Engineer: The binder, an antibody Fv, covers a mostly helical patch of charged and aromatic side chains on UPF0122 protein GX090_05970, from a Bacillota bacterium.

The target is: MDNRTRLILLYDFYGPLLTDRQRELFELHHQYDLSLGEIAENFQISRQAVHDLLRRTVSQLHHYEEKLQLMVKHFQRQALLQQLEQALAGGNVDAARALAGQLKNS

The starting design is: VH: QVQLQQPGAELVKPGTSMKLSCKASGYSSSRSTFHWVKQRPGQGLEWIGMIVTLSGATKYNENFKSKATLTVDKSSSTAYMQFSSLTSEDSAVYYCVRLPSGYYYGSPYFDYWGQGTTLTVSS VL: DIVLTQSPASLAVSLGQRATISCRASESVSNLGGREEHWYQQKPGQPPKLLIFRTSNLESGIPVRFSGSGSRTDFTLTINPVEADDVATYYCHQSFRAPFTFGSGTKLEIK

In silico complex, binder last:
Amino acid sequence: MDNRTRLILLYDFYGPLLTDRQRELFELHHQYDLSLGEIAENFQISRQAVHDLLRRTVSQLHHYEEKLQLMVKHFQRQALLQQLEQALAGGNVDAARALAGQLKNS
Amino acid sequence: QVQLQQPGAELVKPGTSMKLSCKASGYSSSRSTFHWVKQRPGQGLEWIGMIVTLSGATKYNENFKSKATLTVDKSSSTAYMQFSSLTSEDSAVYYCVRLPSGYYYGSPYFDYWGQGTTLTVSS
Amino acid sequence: DIVLTQSPASLAVSLGQRATISCRASESVSNLGGREEHWYQQKPGQPPKLLIFRTSNLESGIPVRFSGSGSRTDFTLTINPVEADDVATYYCHQSFRAPFTFGSGTKLEIK
């Protein structure tokens, strides 16, 4: 998974915890693909100010994931669900039961 | 009920400038973006650019940057696309789409489209 | 710019059969979750209509016979079974990197 995809996924989980300014700058850069210079021009601030605000925003997203682990837990559950679906498709009841138990504790 | 109102048709002469409008109503969020899409007769879809309602920030497809200028009037919830100098290549249907800006989605997808304005540029 | 190549350009399918439309991106447009690829239906004289967003999510009001799948560079829209109302042109769309581009379209007809 590349860094941009990871940041967008973190934003999906933790975007509500950001300020309006942080969300707008994140969206413009990472979702709408504006360069730091384009953002700076649109908001009439320096490119360095844009860089600093985005860097702080990304740092906050990583901090929330470090504490809450919503993204990691989501992917762990998706992997278990995929394995469960494969076990059910193959008629492996014992494997399906074990995977269901792992989902309960995840 | 969300609605995007666009004029149905415009007929103009080459070399003129023109402003197309897209008025939004029935949206619950003040944070939004407007996107514009061009479709020439019998052809595919081209994204022109977008504008953020609150800030007026824009992003253009480079192919349209010298042709189109996007603006927004927040008080009337109306987006505009201004053409600089029209040619026959600008004859097309122009669609607008309004999206809420927000944290819920990584990238835009166009769920509600205006009915489009058919622009005809002829002498 | 990310180029989306759709195949086939046109497709004739009997009523009740399966239609499969392919969309290939010139570079990766998604990782896990397929969040940056979408499908639209367009009938003559109408704006495009969203069918599938983020690769596999069915838009509200769209019949379950439409489904989407894929990841990274290879995406598929499936219509099963095909009904008469499905005669239209179908477009894939990427919103991973500006400019946000559309596929060239696939015209579906009933044979």
């Amino acid at each position: 998974m590349d860094n941009r995809t990871r940041l967008i996924l973190l934003y999906d989980f933790y975007g509500p915890l950001l300020t309006d300014r942080q969300r707008e700058l994140f969206e413009l850069h990472h979702q709408y693909d504006l360069s730091l210079g384009e953002i700076a021009e649109n908001f009439q601030i320096s490119r360095q100010a844009v860089h600093d605000l985005l860097r702080r925003t990304v740092s906050q997203l990583h901090h929330y994931e470090e504490k809450l682990q919503l993204m990691v837990k989501h992917f762990q559950r998706q992997a278990l669900l995929q394995q469960l679906e494969q076990a059910l498709a193959g008629g492996n009841v014992d494997a399906a039961r074990a995977l269901a138990g792992q989902l309960k504790n995840s | 009920q969300v609605q995007l109102q666009q004029p149905g048709a415009e007929l103009v002469k080459p070399g003129t400038s023109m402003k197309l409008s897209c008025k939004a109503s029935g949206y619950s969020s003040s944070r939004s973006t407007f996107h514009w899409v061009k479709q020439r007769p019998g052809q595919g879809l081209e994204w022109i650019g977008m504008i953020v309602t609150l800030s007026g920030a824009t992003k253009y497809n480079e192919n349209f940057k010298s042709k189109a200028t996007l603006t927004v009037d927040k008080s009337s919830s109306t987006a505009y696309m201004q053409f600089s100098s029209l040619t026959s290549e600008d004859s097309a249907v122009y669609y607008c789409v309004r999206l809420p800006s927000g944290y819920y989605y990584g990238s835009p997808y166009f769920d509600y489209w205006g009915q489009g304005t058919t622009l005809t540029v002829s002498s | 710019d990310i180029v989306l190549t759709q195949s086939p350009a046109s497709l004739a399918v009997s009523l009740g059969q399966r239609a499969t439309i392919s969309c290939r991106a010139s570079e990766s447009v998604s990782n896990l979750g397929g969040r940056e690829e979408h499908w639209y239906q367009q009938k003559p004289g109408q704006p495009p209509k969203l069918l599938i967003f983020r690769t596999s999510n069915l838009e509200s009001g769209i019949p379950v016979r439409f489904s989407g799948s894929g990841s990274r560079t290879d995406f598929t829209l499936t219509i099963n079974p095909v009904e008469a109302d499905d005669v239209a042109t179908y477009y894939c769309h990427q919103s991973f990197r500006a400019p946000f581009t559309f596929g060239s379209g696939t015209k579906l007809e009933i044979k």

Analyst: Every structure and effect here comes from a computed prediction of the interface, not from measurement. Numbering runs sequentially along each chain. Binder residues are marked VH or VL, and unmarked residues are the target's.

Engineer: What comes of VH alanine 57 to serine with VH glycine 106 to aspartate?

Analyst: The calculation disfavors the pair and finds no reliable pose. In the baseline, VH Ala57 rests against Leu28 and Asn42, while the VH Gly106 backbone hydrogen-bonds to Asp12 and Gln31. An aspartate might repel Asp12, but neither edit is isolated.

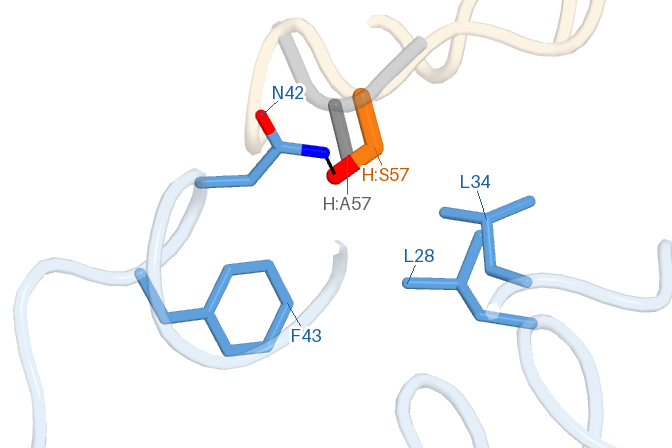
VH alanine 57 to serine near Leu28, Leu34, Asn42 and Phe43, with the old side chain gray, the new orange and target residues blue. Throughout, dashed lines are the polar contacts of just the one model drawn; the discussion ignores those that don't recur across predictions.

Engineer: And VH threonine 58 to tyrosine with VL glutamate 36 to leucine?

Analyst: The calculation is indifferent. VH Tyr58 trades a backbone hydrogen bond to Asn42 for packing against it, and neither residue at VL 36 keeps a steady target contact.

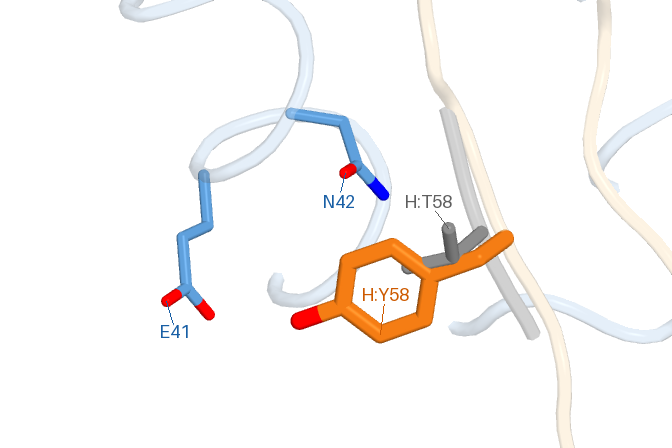
VH threonine 58 to tyrosine, with Glu41 and Asn42.

Engineer: What about VH valine 52 to phenylalanine, in CDR-H2?

Analyst: This design is favored and becomes the baseline. Valine only grazes Glu24 and Leu28, whereas the ring lies against both, plus Glu27 and Tyr32, probably filling space that valine leaves open. VH Leu54 also reaches Asp20, though VH Tyr103 leaves Tyr11 and Gly15.

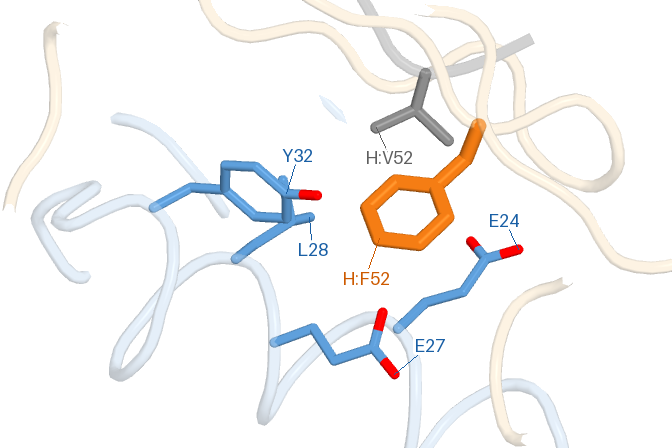
VH valine 52 to phenylalanine, with Glu24, Glu27, Leu28 and Tyr32.

Engineer: How does VH proline 108 to isoleucine fare with VL asparagine 31 to aspartate?

Analyst: The calculation favors them, so both carry forward. VH Ile108 keeps proline's packing on Tyr32 and adds Gln31. VL Asp31 gives up asparagine's contact with Thr5, while the VL Ala98 backbone gains a hydrogen bond to Asp33. The credit cannot be divided.

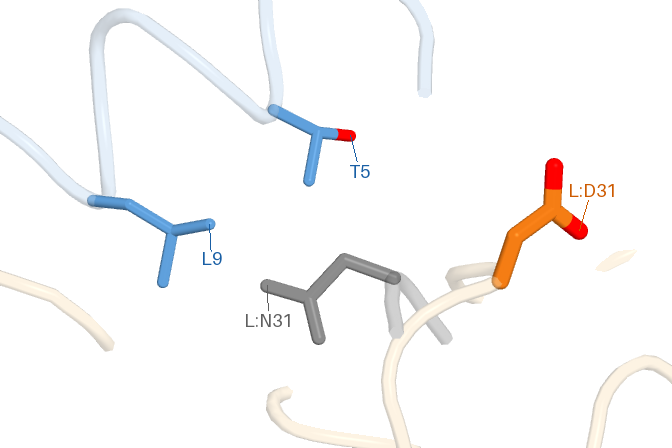
VL asparagine 31 to aspartate, with Thr5 and Leu9.

Engineer: Take VH serine 107 to glycine with VL leucine 32 to aspartate.

Analyst: They are neither favored nor disfavored, so the baseline stays. VH 107 goes from brushing Gln31 to brushing Asp12. VL Asp32 loses leucine's packing on Met1 and merely skims Thr5, suggesting that this packing contributes little.

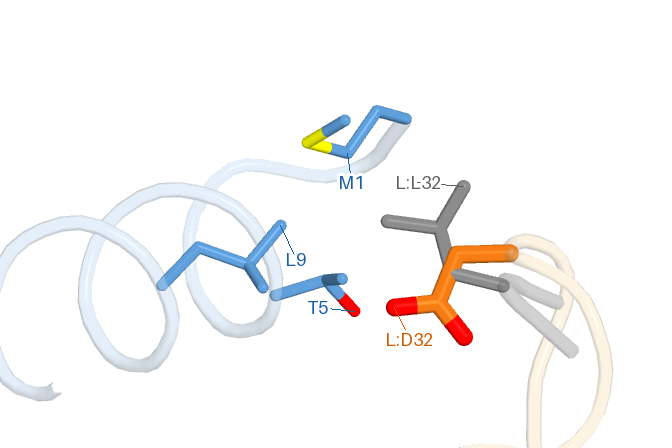
VL leucine 32 to aspartate, with Met1, Thr5 and Leu9.

Engineer: What happens with VH arginine 31 to histidine and VH phenylalanine 52 to glycine?

Analyst: The result is about level. Glycine forfeits the ring's packing. Histidine drops arginine's salt bridge to Asp20 and its like-charge approach to Arg23, but lies against Asp20, Glu24 and Glu27, hydrogen-bonding to the last. The VH Leu54 and VH Ser55 backbones gain bonds to Glu24. These gains may offset the missing ring.

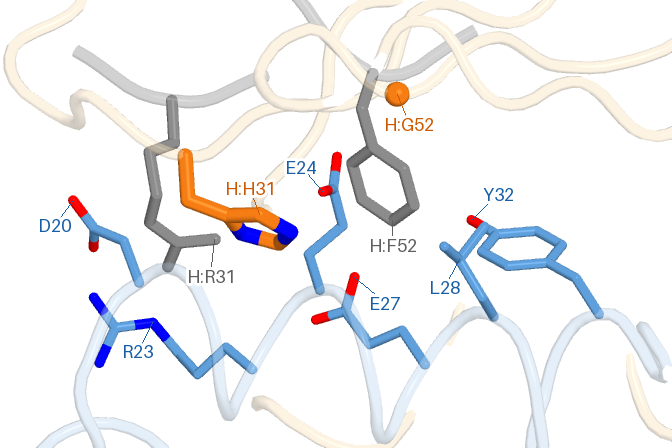
VH arginine 31 to histidine and VH phenylalanine 52 to glycine, with Asp20, Arg23, Glu24, Glu27, Leu28 and Tyr32.

Engineer: And VL phenylalanine 96 to asparagine, in CDR-L3?

Analyst: Favored by the calculation, this becomes the baseline. The backbone hydrogen bond to Arg4 remains, and the side chain now bonds to it too. An amide oxygen can accept arginine's hydrogens, which plausibly explains the gain.

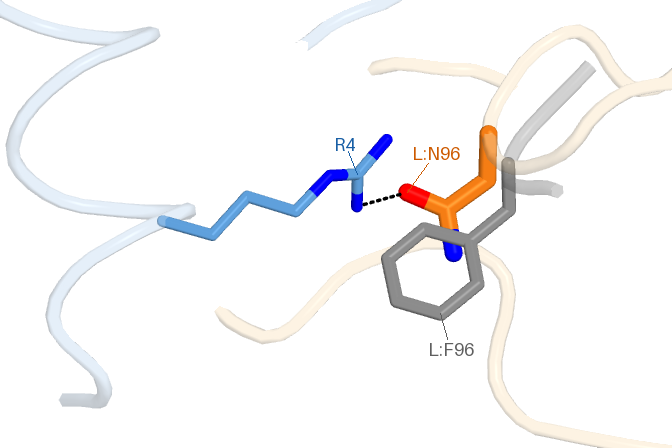
VL phenylalanine 96 to asparagine, with Arg4.

Engineer: What does VH tyrosine 103 to glycine do, in CDR-H3?

Analyst: It leaves the prediction essentially unchanged. Although this tyrosine touches the target in the starting design, it has no lasting contact in the baseline, and neither does glycine. VH Tyr105 slips off Tyr11 and Gly15 without evident net cost.

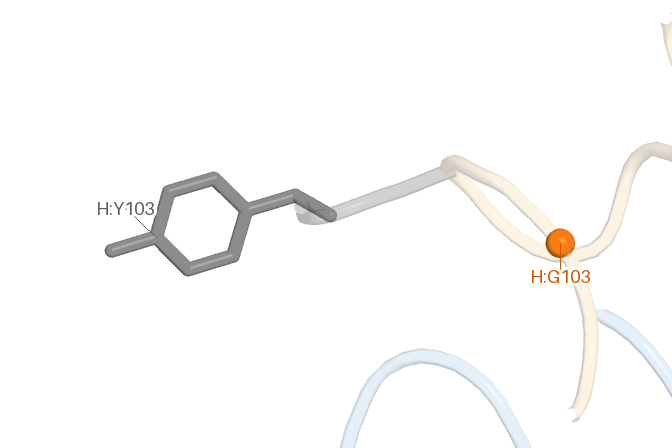
VH tyrosine 103 to glycine, with the old binder overlaid on the new pose and no target residue near enough to draw.

Engineer: And VH tyrosine 105 to aspartate, in the same loop?

Analyst: That is strongly disfavored. The tyrosine lies across Tyr11, Gly15, Pro16 and Arg23, with its backbone bonded to Gln31. Aspartate holds none of these, the pose shifts, and VL Arg54 loses its salt bridge to Asp12. A short, charged side chain seems a poor cover for this largely uncharged patch.

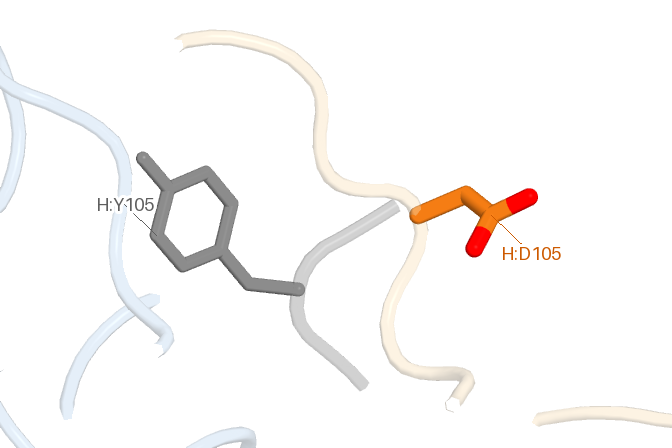
VH tyrosine 105 to aspartate, with the old binder overlaid on the new pose and no target residue within drawing range.

Engineer: How about VH arginine 31 to asparagine with VH serine 55 to isoleucine?

Analyst: The calculation disfavors this design heavily. Asparagine exchanges a salt bridge to Glu27 for a hydrogen bond to Asp20. Isoleucine packs against Asn42 and Phe43 but cannot supply serine's hydrogen bond to Glu24. Either loss could be responsible.

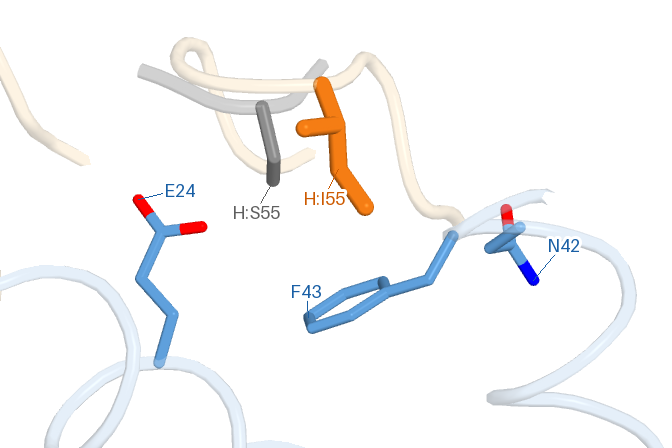
VH serine 55 to isoleucine, with Glu24, Asn42 and Phe43.

Engineer: What of VH threonine 58 to lysine with VH serine 101 to arginine?

Analyst: Neither version is preferred. VH Lys58 retains the bond to Asn42, which uses the backbone, and VH 101 makes no steady contact either way. VH Tyr104 picks up His74, again with no net benefit.

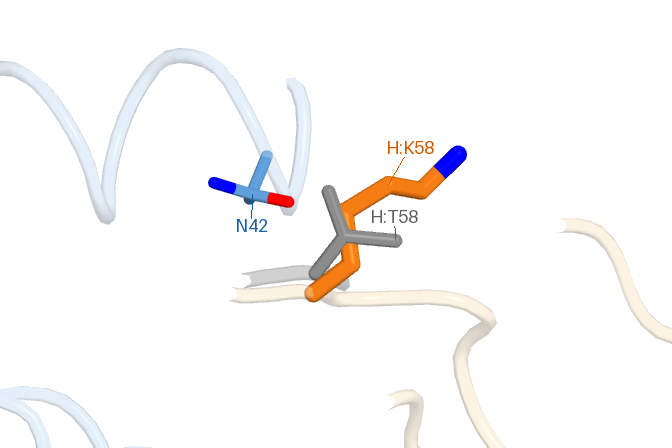
VH threonine 58 to lysine, with Asn42.

Engineer: And VH serine 55 to arginine alone?

Analyst: It is disfavored by a wide margin. Arginine replaces the hydrogen bond to Glu24 with a salt bridge and still touches Phe43, but it approaches the positive Arg21, and the pose moves. Together with the isoleucine design, this suggests a site suited to a small polar residue.

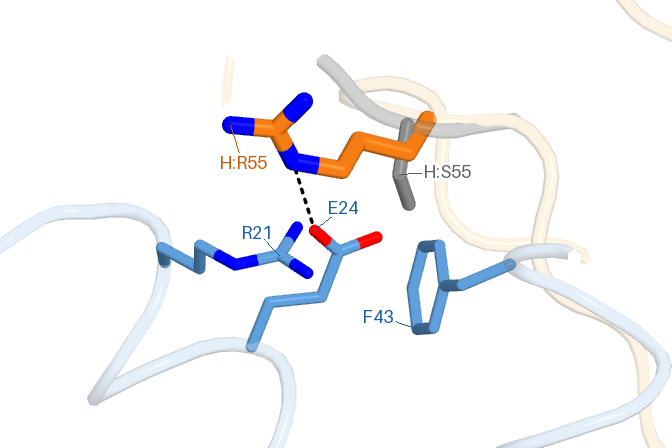
VH serine 55 to arginine, with Arg21, Glu24 and Phe43.

Engineer: Where does VH methionine 50 to tyrosine land?

Analyst: Far below the baseline, strongly disfavored. Tyrosine keeps methionine's packing on Tyr32, bonds to that residue's backbone and reaches Leu28. However, VH His35 loses its hydrogen bond to Tyr32, and VH Lys59 its packing there. The rigid ring may crowd its neighbors, though the contacts don't fully explain so large a drop.

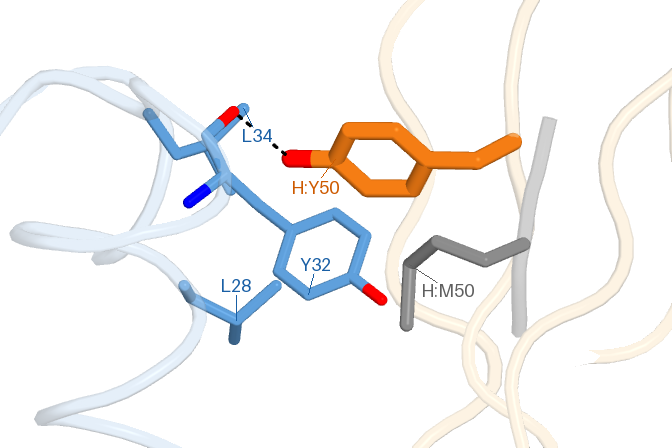
VH methionine 50 to tyrosine, with Leu28, Tyr32 and Leu34.

Engineer: What about VH isoleucine 108 to asparagine?

Analyst: The calculation rates them about equally. Asparagine only brushes Gln31 and Tyr32, and VH His35 lets go of Tyr32, but VH Trp47 and VH Lys59 form new contacts with it. Isoleucine's packing therefore appears replaceable.

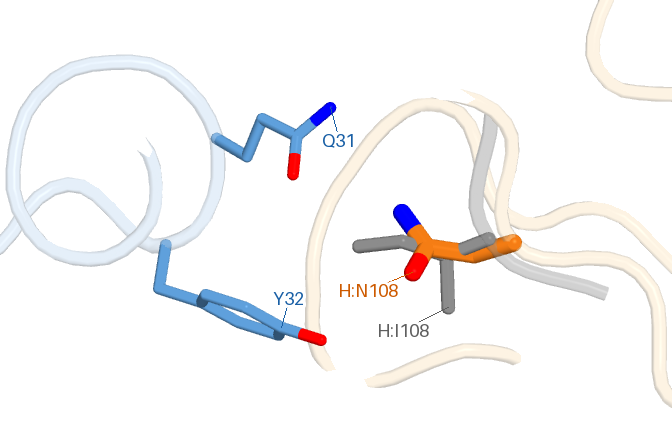
VH isoleucine 108 to asparagine, with Gln31 and Tyr32.

Engineer: And VH arginine 31 to histidine with VH serine 107 to threonine?

Analyst: No preference emerges. Histidine replaces the Glu27 salt bridge with a hydrogen bond and packs against Arg23, Glu24 and Glu27, perhaps an even exchange. Threonine, like serine, hardly reaches the target.

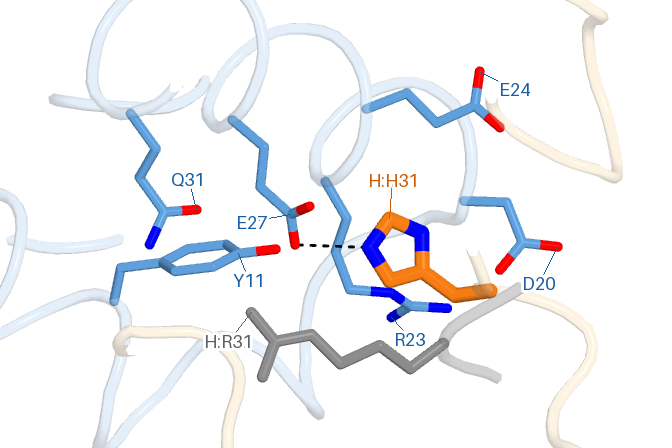
VH arginine 31 to histidine, with Tyr11, Asp20, Arg23, Glu24, Glu27 and Gln31.

Engineer: How does VH serine 30 to glutamine fare, in CDR-H1?

Analyst: It is neutral in the calculation. Serine skims Arg23, and the longer glutamine adds only a glancing touch on Pro16.

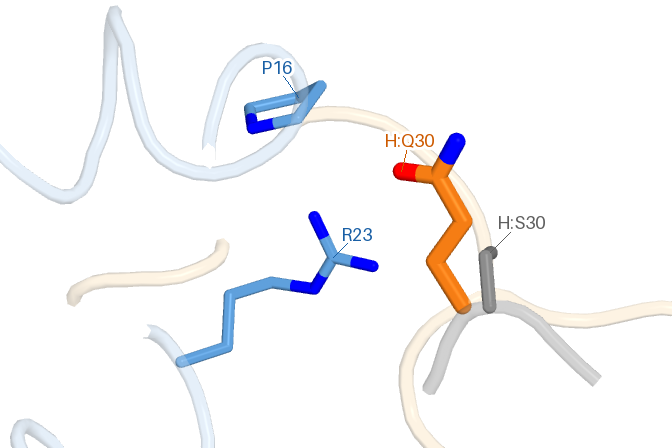
VH serine 30 to glutamine, with Pro16 and Arg23.

Engineer: Which design is best overall?

Analyst: The one combining VH valine 52 to phenylalanine, VH proline 108 to isoleucine, VL asparagine 31 to aspartate and VL phenylalanine 96 to asparagine. It is strongly favored over the start, with a confidently predicted interface.

Its sequence is: VH: QVQLQQPGAELVKPGTSMKLSCKASGYSSSRSTFHWVKQRPGQGLEWIGMIFTLSGATKYNENFKSKATLTVDKSSSTAYMQFSSLTSEDSAVYYCVRLPSGYYYGSIYFDYWGQGTTLTVSS VL: DIVLTQSPASLAVSLGQRATISCRASESVSDLGGREEHWYQQKPGQPPKLLIFRTSNLESGIPVRFSGSGSRTDFTLTINPVEADDVATYYCHQSNRAPFTFGSGTKLEIK

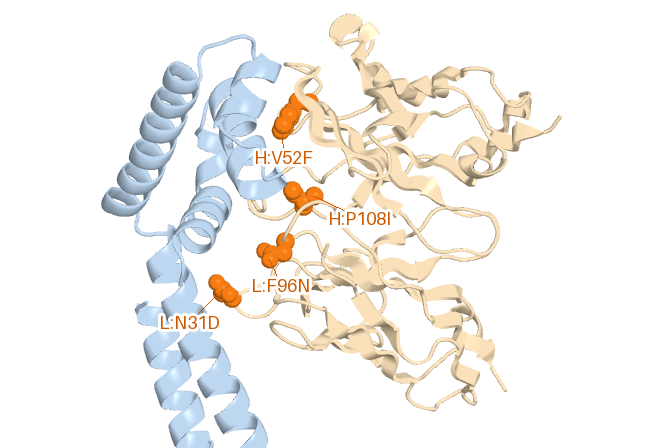
The final complex, with the target pale blue, the binder pale orange and side chains that differ from the start as orange spheres.

Engineer: So what does this target want from a binder?

Analyst: The predictions favor an aromatic ring at VH 105 over Pro16 and Arg23, a small polar VH 55 beside Glu24, flexible methionine at VH 50 against Tyr32, and an amide at VL 96 for Arg4. At VH 52 they prefer phenylalanine to valine, though glycine is tolerated alongside VH His31. Arginine or histidine at VH 31 can engage Glu27, while VL Arg35, VL Arg54 and the VH Gly106 backbone meet Asp12. VH 30, 58, 101, 103, 107 and 108 look forgiving. They disfavor aspartate at VH 105, tyrosine at VH 50, bulk at VH 55, and the pairing of VH Ser57 with VH Asp106, so added contacts or a new salt bridge do not by themselves improve predicted binding.